Minibinder variants against a eukaryotic phosphatidylethanolamine-binding protein

Target sequence: MNALVPDVVDEAPPKDKLKVTYAADLSVKEGNELTPLQVKDEPQVSWDTPEGEEEQLYTLLMVDPDAPSRKEPKFREILHWAVVNIPGNQLSKGQTLAEYIGSGPPEGTGLHRYIFLLYRQSQRIEETLHIDKRTREGRFNFSARTFAGKHGLGKPIAGCFYEAQYDDYVPIRNKDFAG

Starting binder: SEEEDREFKEILLGMMADRMRRRGFTEAHIEILRQLLERMTAMQAVEFFWMDFHIFLERLRRQ

Predicted structure:
Amino acid sequence: MNALVPDVVDEAPPKDKLKVTYAADLSVKEGNELTPLQVKDEPQVSWDTPEGEEEQLYTLLMVDPDAPSRKEPKFREILHWAVVNIPGNQLSKGQTLAEYIGSGPPEGTGLHRYIFLLYRQSQRIEETLHIDKRTREGRFNFSARTFAGKHGLGKPIAGCFYEAQYDDYVPIRNKDFAG
Amino acid sequence: SEEEDREFKEILLGMMADRMRRRGFTEAHIEILRQLLERMTAMQAVEFFWMDFHIFLERLRRQ
């Protein structure tokens, strides 16, 4: 997790506290490579919550900080998924601010990190933002650090990431965004 | 700033032009891209690079 410091977070989140699993039992670990095709659909995500705290709210973010590439990260970060006000570990009951989009890194930019961050909320988040899965506006030049600061989220309590690079599925994926 | 945006668009153009040269596109094709990017904001250029560049190249091949 030190690979995320200081690019996205100020302190490395604890490892093995956030489980992210794609179809065919493909798990996100700590920098393993997955393909755009393998991650095209929303994964299963789970974490442990303390007993008796089923009303505790959580925020899940997924970002790519390597925009346009890891060598040239001038538009760090691309927002891939954002869900707030998640009660306990019931992700489906959270408020989606940005619907999941899978990896679609540009050709020739090498490996991109796709980072999941979990935060414990101290209070309910009031946001009206909603970016559907066909919309690119609002996803570019996001800052997980700024978002966390705006909502008093503190440091992430869990995280994991995979890496992905361009392949032949990326152009197919990108047709879903054509306006 | 406008200067920072201009510098960033030059970086994007360089990355795309390198790709185009390796694929056999001419400097005239790269000039078409450069003119297109001049009409874009930096954010539009990033979106184009991310989402539309492949389609743009396919259309150039057909001409």

The target site is mostly loops, presenting nonpolar Pro68, Phe75, Pro106 and Phe140 alongside charged Lys74, Glu107 and Arg136. The 63-residue binder meets it with helices 1 and 3.

All structures and binding effects here are computational judgments of a modelled interface, not measurements. Each round mutates the template, meaning the best binder so far, and is compared with it.

Problem 1. What does E47K, in helix 3, do to binding?

Solution. It is predicted to impair binding, so the template stays. The binder's Glu47 rests against target Phe140, whereas the lysine variant cannot be placed reliably. A positive charge may be unwelcome near target Arg136.

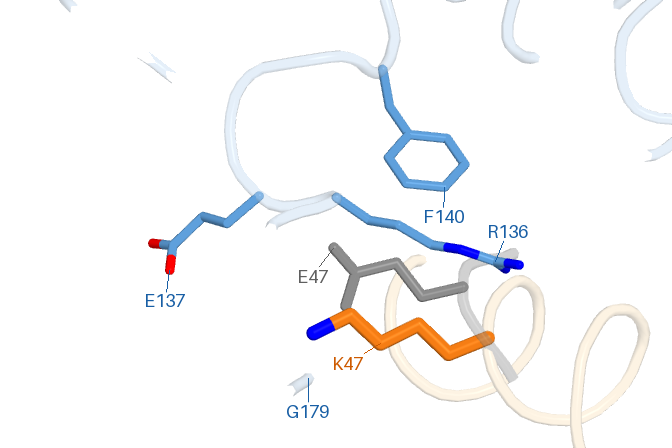
E47K near target Arg136, Glu137 and Phe140, with the old side chain gray, the new one orange and target residues blue. Dashes in these pictures mark polar contacts in a single prediction; the discussion ignores those that don't recur across predictions.

Problem 2. How does F8N, in helix 1, fare?

Solution. Predicted binding is essentially unchanged, and Phe8 stays. Its ring touches target Pro68, Lys74 and Phe75, while the smaller, polar asparagine reaches only Phe75. Binder Leu12 gains a contact with Phe75 as binder Met43 loses one, a rearrangement that may compensate.

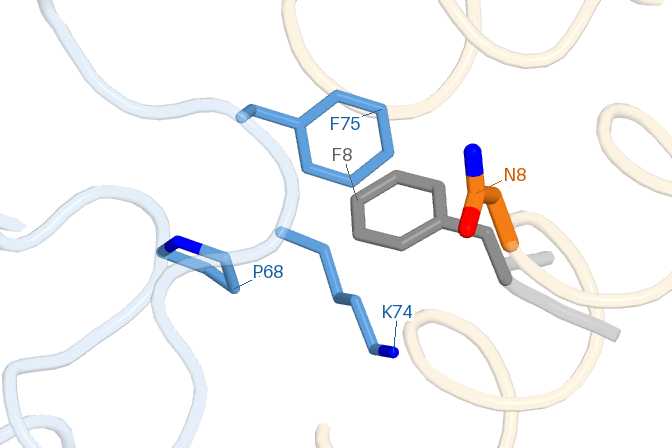
F8N beside target Pro68, Lys74 and Phe75.

Problem 3. What follows from E47W?

Solution. Predicted affinity is about the same, and the mutation is left behind. Tryptophan lies against target Phe140 as glutamate does, so its large ring finds no additional partner.

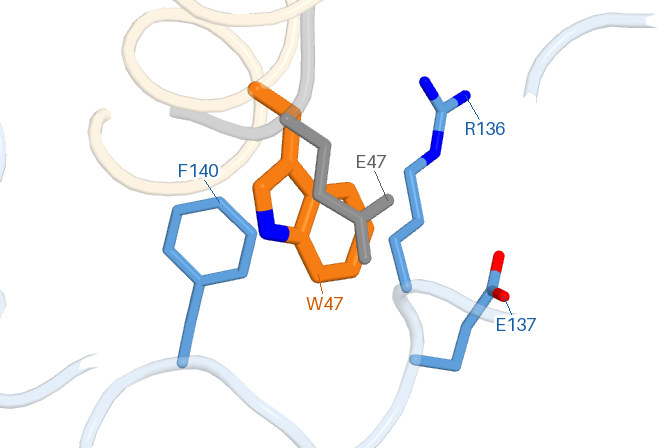
E47W near target Arg136, Glu137 and Phe140.

Problem 4. How does E47D compare with the template?

Solution. This variant is expected to be a weaker binder and is dropped. It has no dependable bound arrangement. Aspartate keeps the charge but is one carbon shorter, suggesting that the reach to target Phe140 matters.

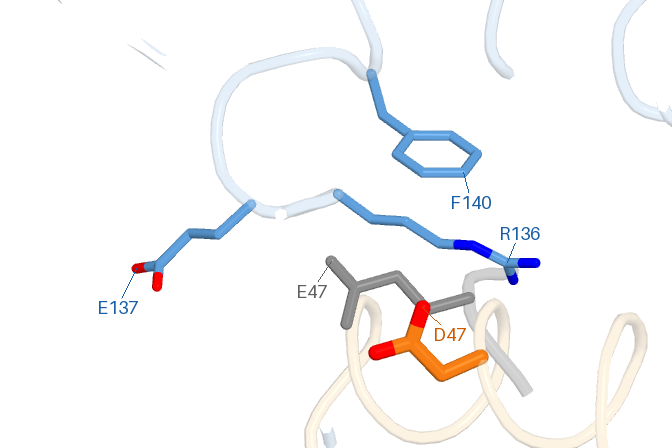
E47D with target Arg136, Glu137 and Phe140.

Problem 5. What happens with A42V/W50I, both in helix 3?

Solution. Predicted binding is reduced, and neither mutation is kept. In the template, Ala42 touches target Phe75. Binder Trp50 nestles among target Ala67, Pro68, Ile78, Pro106, His112 and Phe140, and hydrogen-bonds to the Gly104 backbone. The variant's placement is uncertain. Isoleucine may fill that pocket poorly, or valine may crowd Phe75, but this round cannot separate the two.

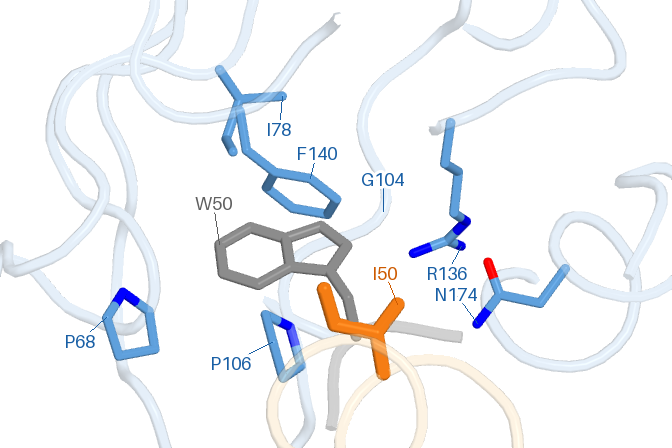
W50I among target Pro68, Ile78, Gly104, Pro106 and Phe140.

Problem 6. Does E47M alter binding?

Solution. Predicted binding holds level, so Glu47 remains. Methionine keeps the contact with target Phe140 and adds Arg136. Taken together, the variants here suggest a need for enough length to reach Phe140, without a positive charge.

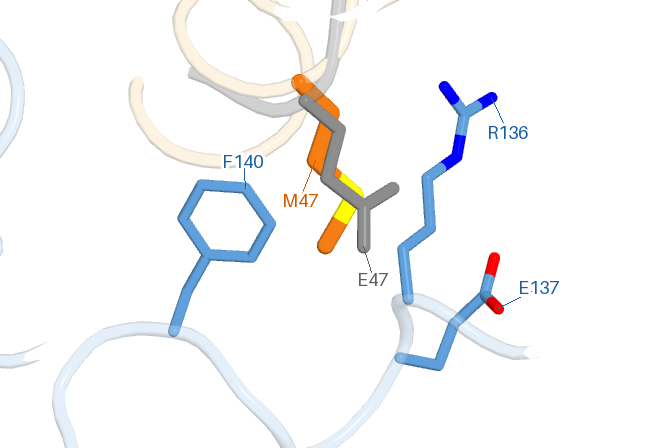
E47M beside target Arg136, Glu137 and Phe140.

Problem 7. What is the effect of M51Y, in helix 3?

Solution. The variant is predicted to bind more tightly and becomes the template. Methionine contacts target Arg136, Asn174 and Phe177, while tyrosine contacts Arg136, Phe140 and Phe177. Its flat ring plausibly suits these aromatic and arginine neighbors. Binder Phe8 also gains target Glu72, and binder Val46 gains target Pro68.

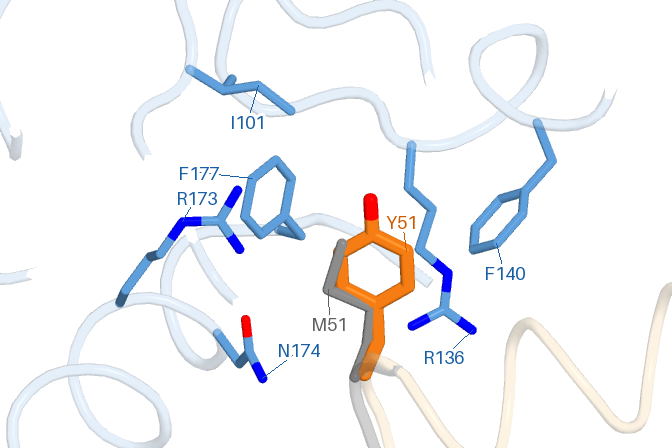
M51Y among target Arg136, Phe140, Asn174 and Phe177.

Problem 8. How does the binder respond to R23F, in helix 1?

Solution. Predicted affinity scarcely moves, and Arg23 is retained. Its salt bridge to target Glu107 gives way to a glancing phenylalanine contact, so that charge pair may contribute little overall.

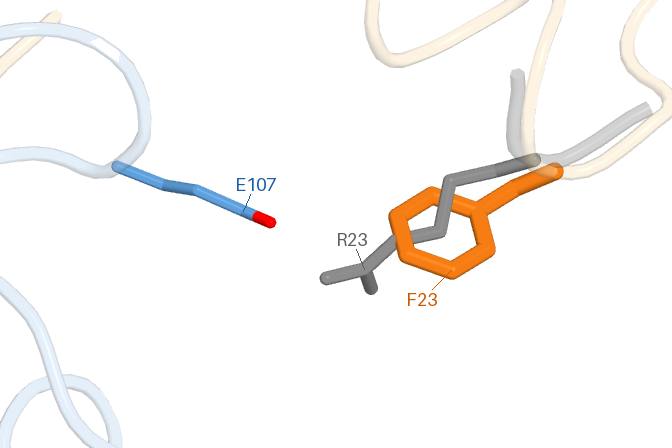
R23F beside target Glu107.

Problem 9. What does V46A, in helix 3, do?

Solution. It leaves predicted binding much the same, and Val46 stays. The smaller alanine loses target Pro68 but still meets Phe75 and Phe140, which may suffice. Binder Met43 meanwhile picks up target Asn141.

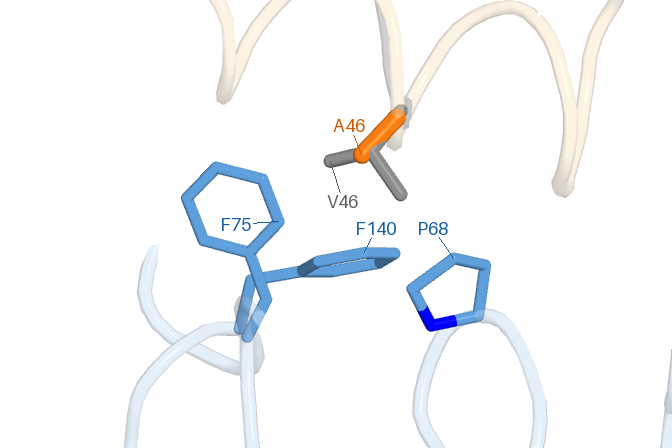
V46A with target Pro68, Phe75 and Phe140.

Problem 10. How does W50Y fare?

Solution. Predicted affinity is higher, and Tyr50 joins the template. It retains target Pro68, Ile78, Pro106 and Phe140, plus the hydrogen bond from its own backbone to target Asn174. Tryptophan's contacts with target Ala67 and His112 and its bond to Gly104 disappear. A smaller aromatic ring may sit more comfortably, but the contacts do not explain the gain.

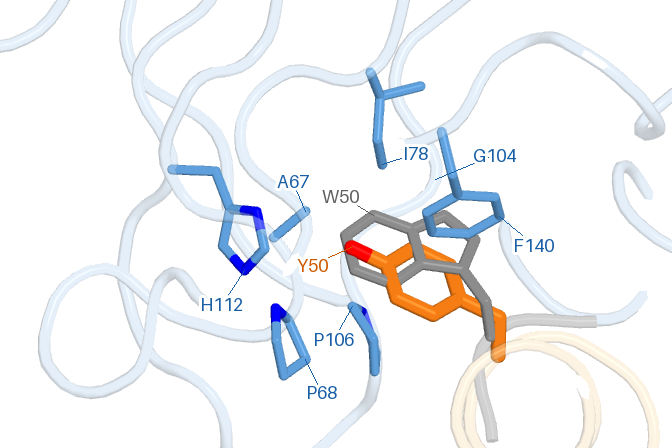
W50Y among target Pro68, Ile78, Gly104, Pro106, His112 and Phe140.

Problem 11. What comes of M15I, in helix 1?

Solution. It is predicted to improve binding and is carried forward. Methionine has no consistent target partner, whereas isoleucine leans against target Gly108. The stiffer, branched side chain may settle more readily on this loop, where glycine leaves the backbone accessible.

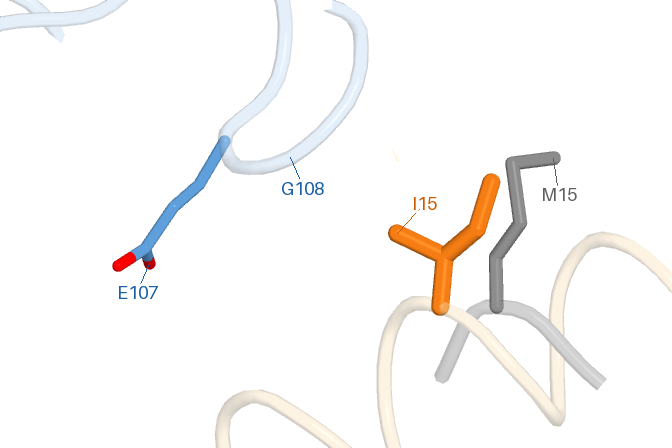
M15I near target Glu107 and Gly108.

Problem 12. What results from F8W/Y51K?

Solution. Predicted binding is greatly reduced, and the template stands. Binder position 8 keeps target Phe75 but trades Pro68, Glu72 and Lys74 for Phe140 and Asn141. Binder Lys51 still touches target Asn174, but replaces tyrosine's packing against Arg136 and Phe177 with hydrogen bonds to the Phe177 and Gly179 backbones.

The binder also shifts: its Asp5 loses a salt bridge to target Lys74, its Leu12 moves from target Pro68 to Phe75, and its Ile15 from target Gly108 to Pro68. Extra bulk at 8, the missing ring at 51, or both could be responsible.

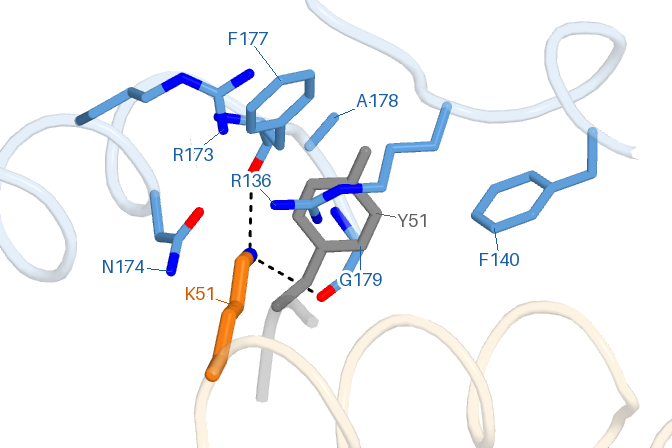
Y51K among target Arg136, Asn174, Phe177 and Gly179.

Problem 13. Does R19V, in helix 1, alter binding?

Solution. The variant is expected to be a stronger binder and takes over as template. Arginine both touches target Glu107 and forms a salt bridge with it, while valine keeps only the touch. The contacts offer no clear reason, though a short side chain may cost less to immobilize.

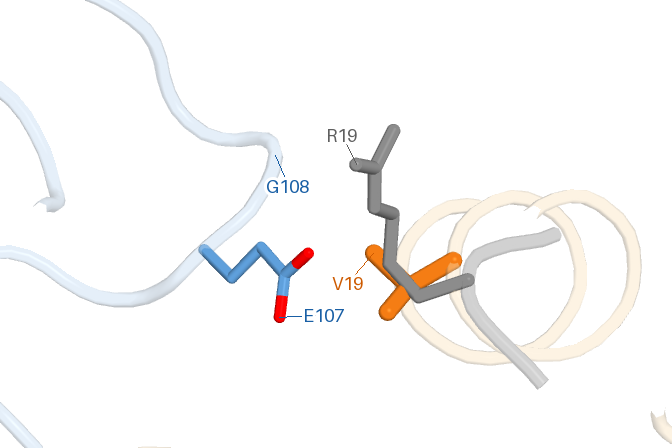
R19V beside target Glu107 and Gly108.

Problem 14. How does F8L compare?

Solution. Predicted affinity is similar, so leucine is not adopted. It keeps target Lys74 and Phe75 but loses Pro68 and Glu72. Target Lys74 also loses its salt bridge with binder Asp5 and gains contact with binder Ile11. As with asparagine, the ring seems dispensable.

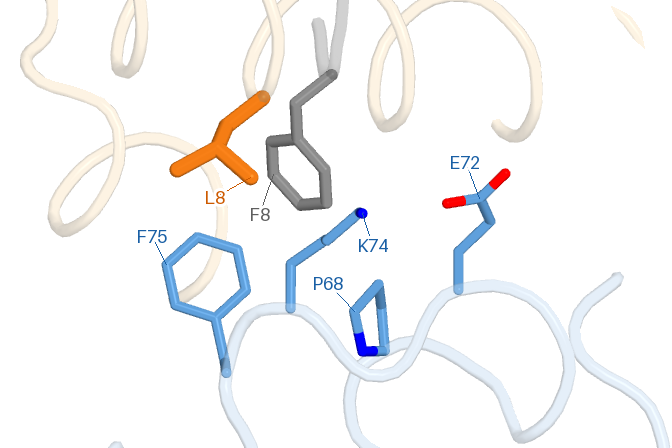
F8L with target Pro68, Glu72, Lys74 and Phe75.

Problem 15. What is the effect of F8E/I55E?

Solution. Predicted binding is improved, and both mutations are kept. Binder Glu8 lies against target Lys74 and Phe75, giving up Pro68 and Glu72. Binder Glu7 replaces Asp5 as the salt-bridge partner of target Lys74. The binder's Ile11 and Leu12 gain target Lys74 and Phe75 respectively, while its Ile15 and Val46 lose Gly108 and Pro68. Position 55, in helix 3, makes no lasting contact before or after. Added negative charge may suit Lys74, but neither mutation can be credited alone.

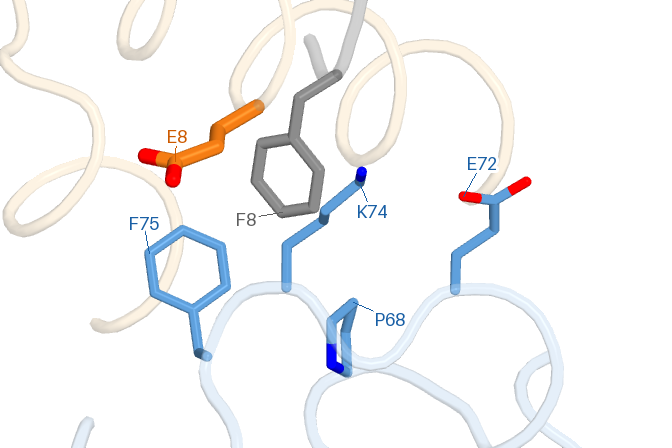
F8E near target Pro68, Glu72, Lys74 and Phe75.

The best design overall carries F8E/M15I/R19V/W50Y/M51Y/I55E. It is predicted to bind far more tightly than the start, with a confidently modelled interface.

Final binder: SEEEDREEKEILLGIMADVMRRRGFTEAHIEILRQLLERMTAMQAVEFFYYDFHEFLERLRRQ

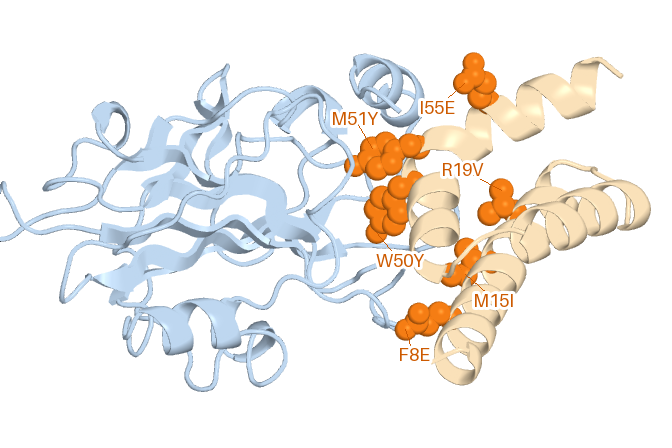
The final complex, with the target pale blue, the binder pale orange and side chains that differ from the start as orange spheres.

Against this target, the predictions favor an aromatic cluster on binder helix 3: Phe49 against target Pro68, Pro106 and Thr109, Tyr50 against target Ile78, Pro106 and Phe140, and Tyr51 against target Arg136, Asn174 and Phe177. Nonpolar binder residues at 42, 43 and 46 cover target Phe75, and binder Asp52 pairs with target Arg136. Binder position 47 accepts glutamate, methionine or tryptophan.

On helix 1, they favor branched, nonpolar Ile15 and Val19 beside the target loop from Glu107 to Thr109, and accommodate acidic residues near target Lys74. Neither a ring at 8 nor a salt bridge at 23 appears necessary. They disfavor lysine or aspartate at 47 and the combinations A42V/W50I and, especially, F8W/Y51K.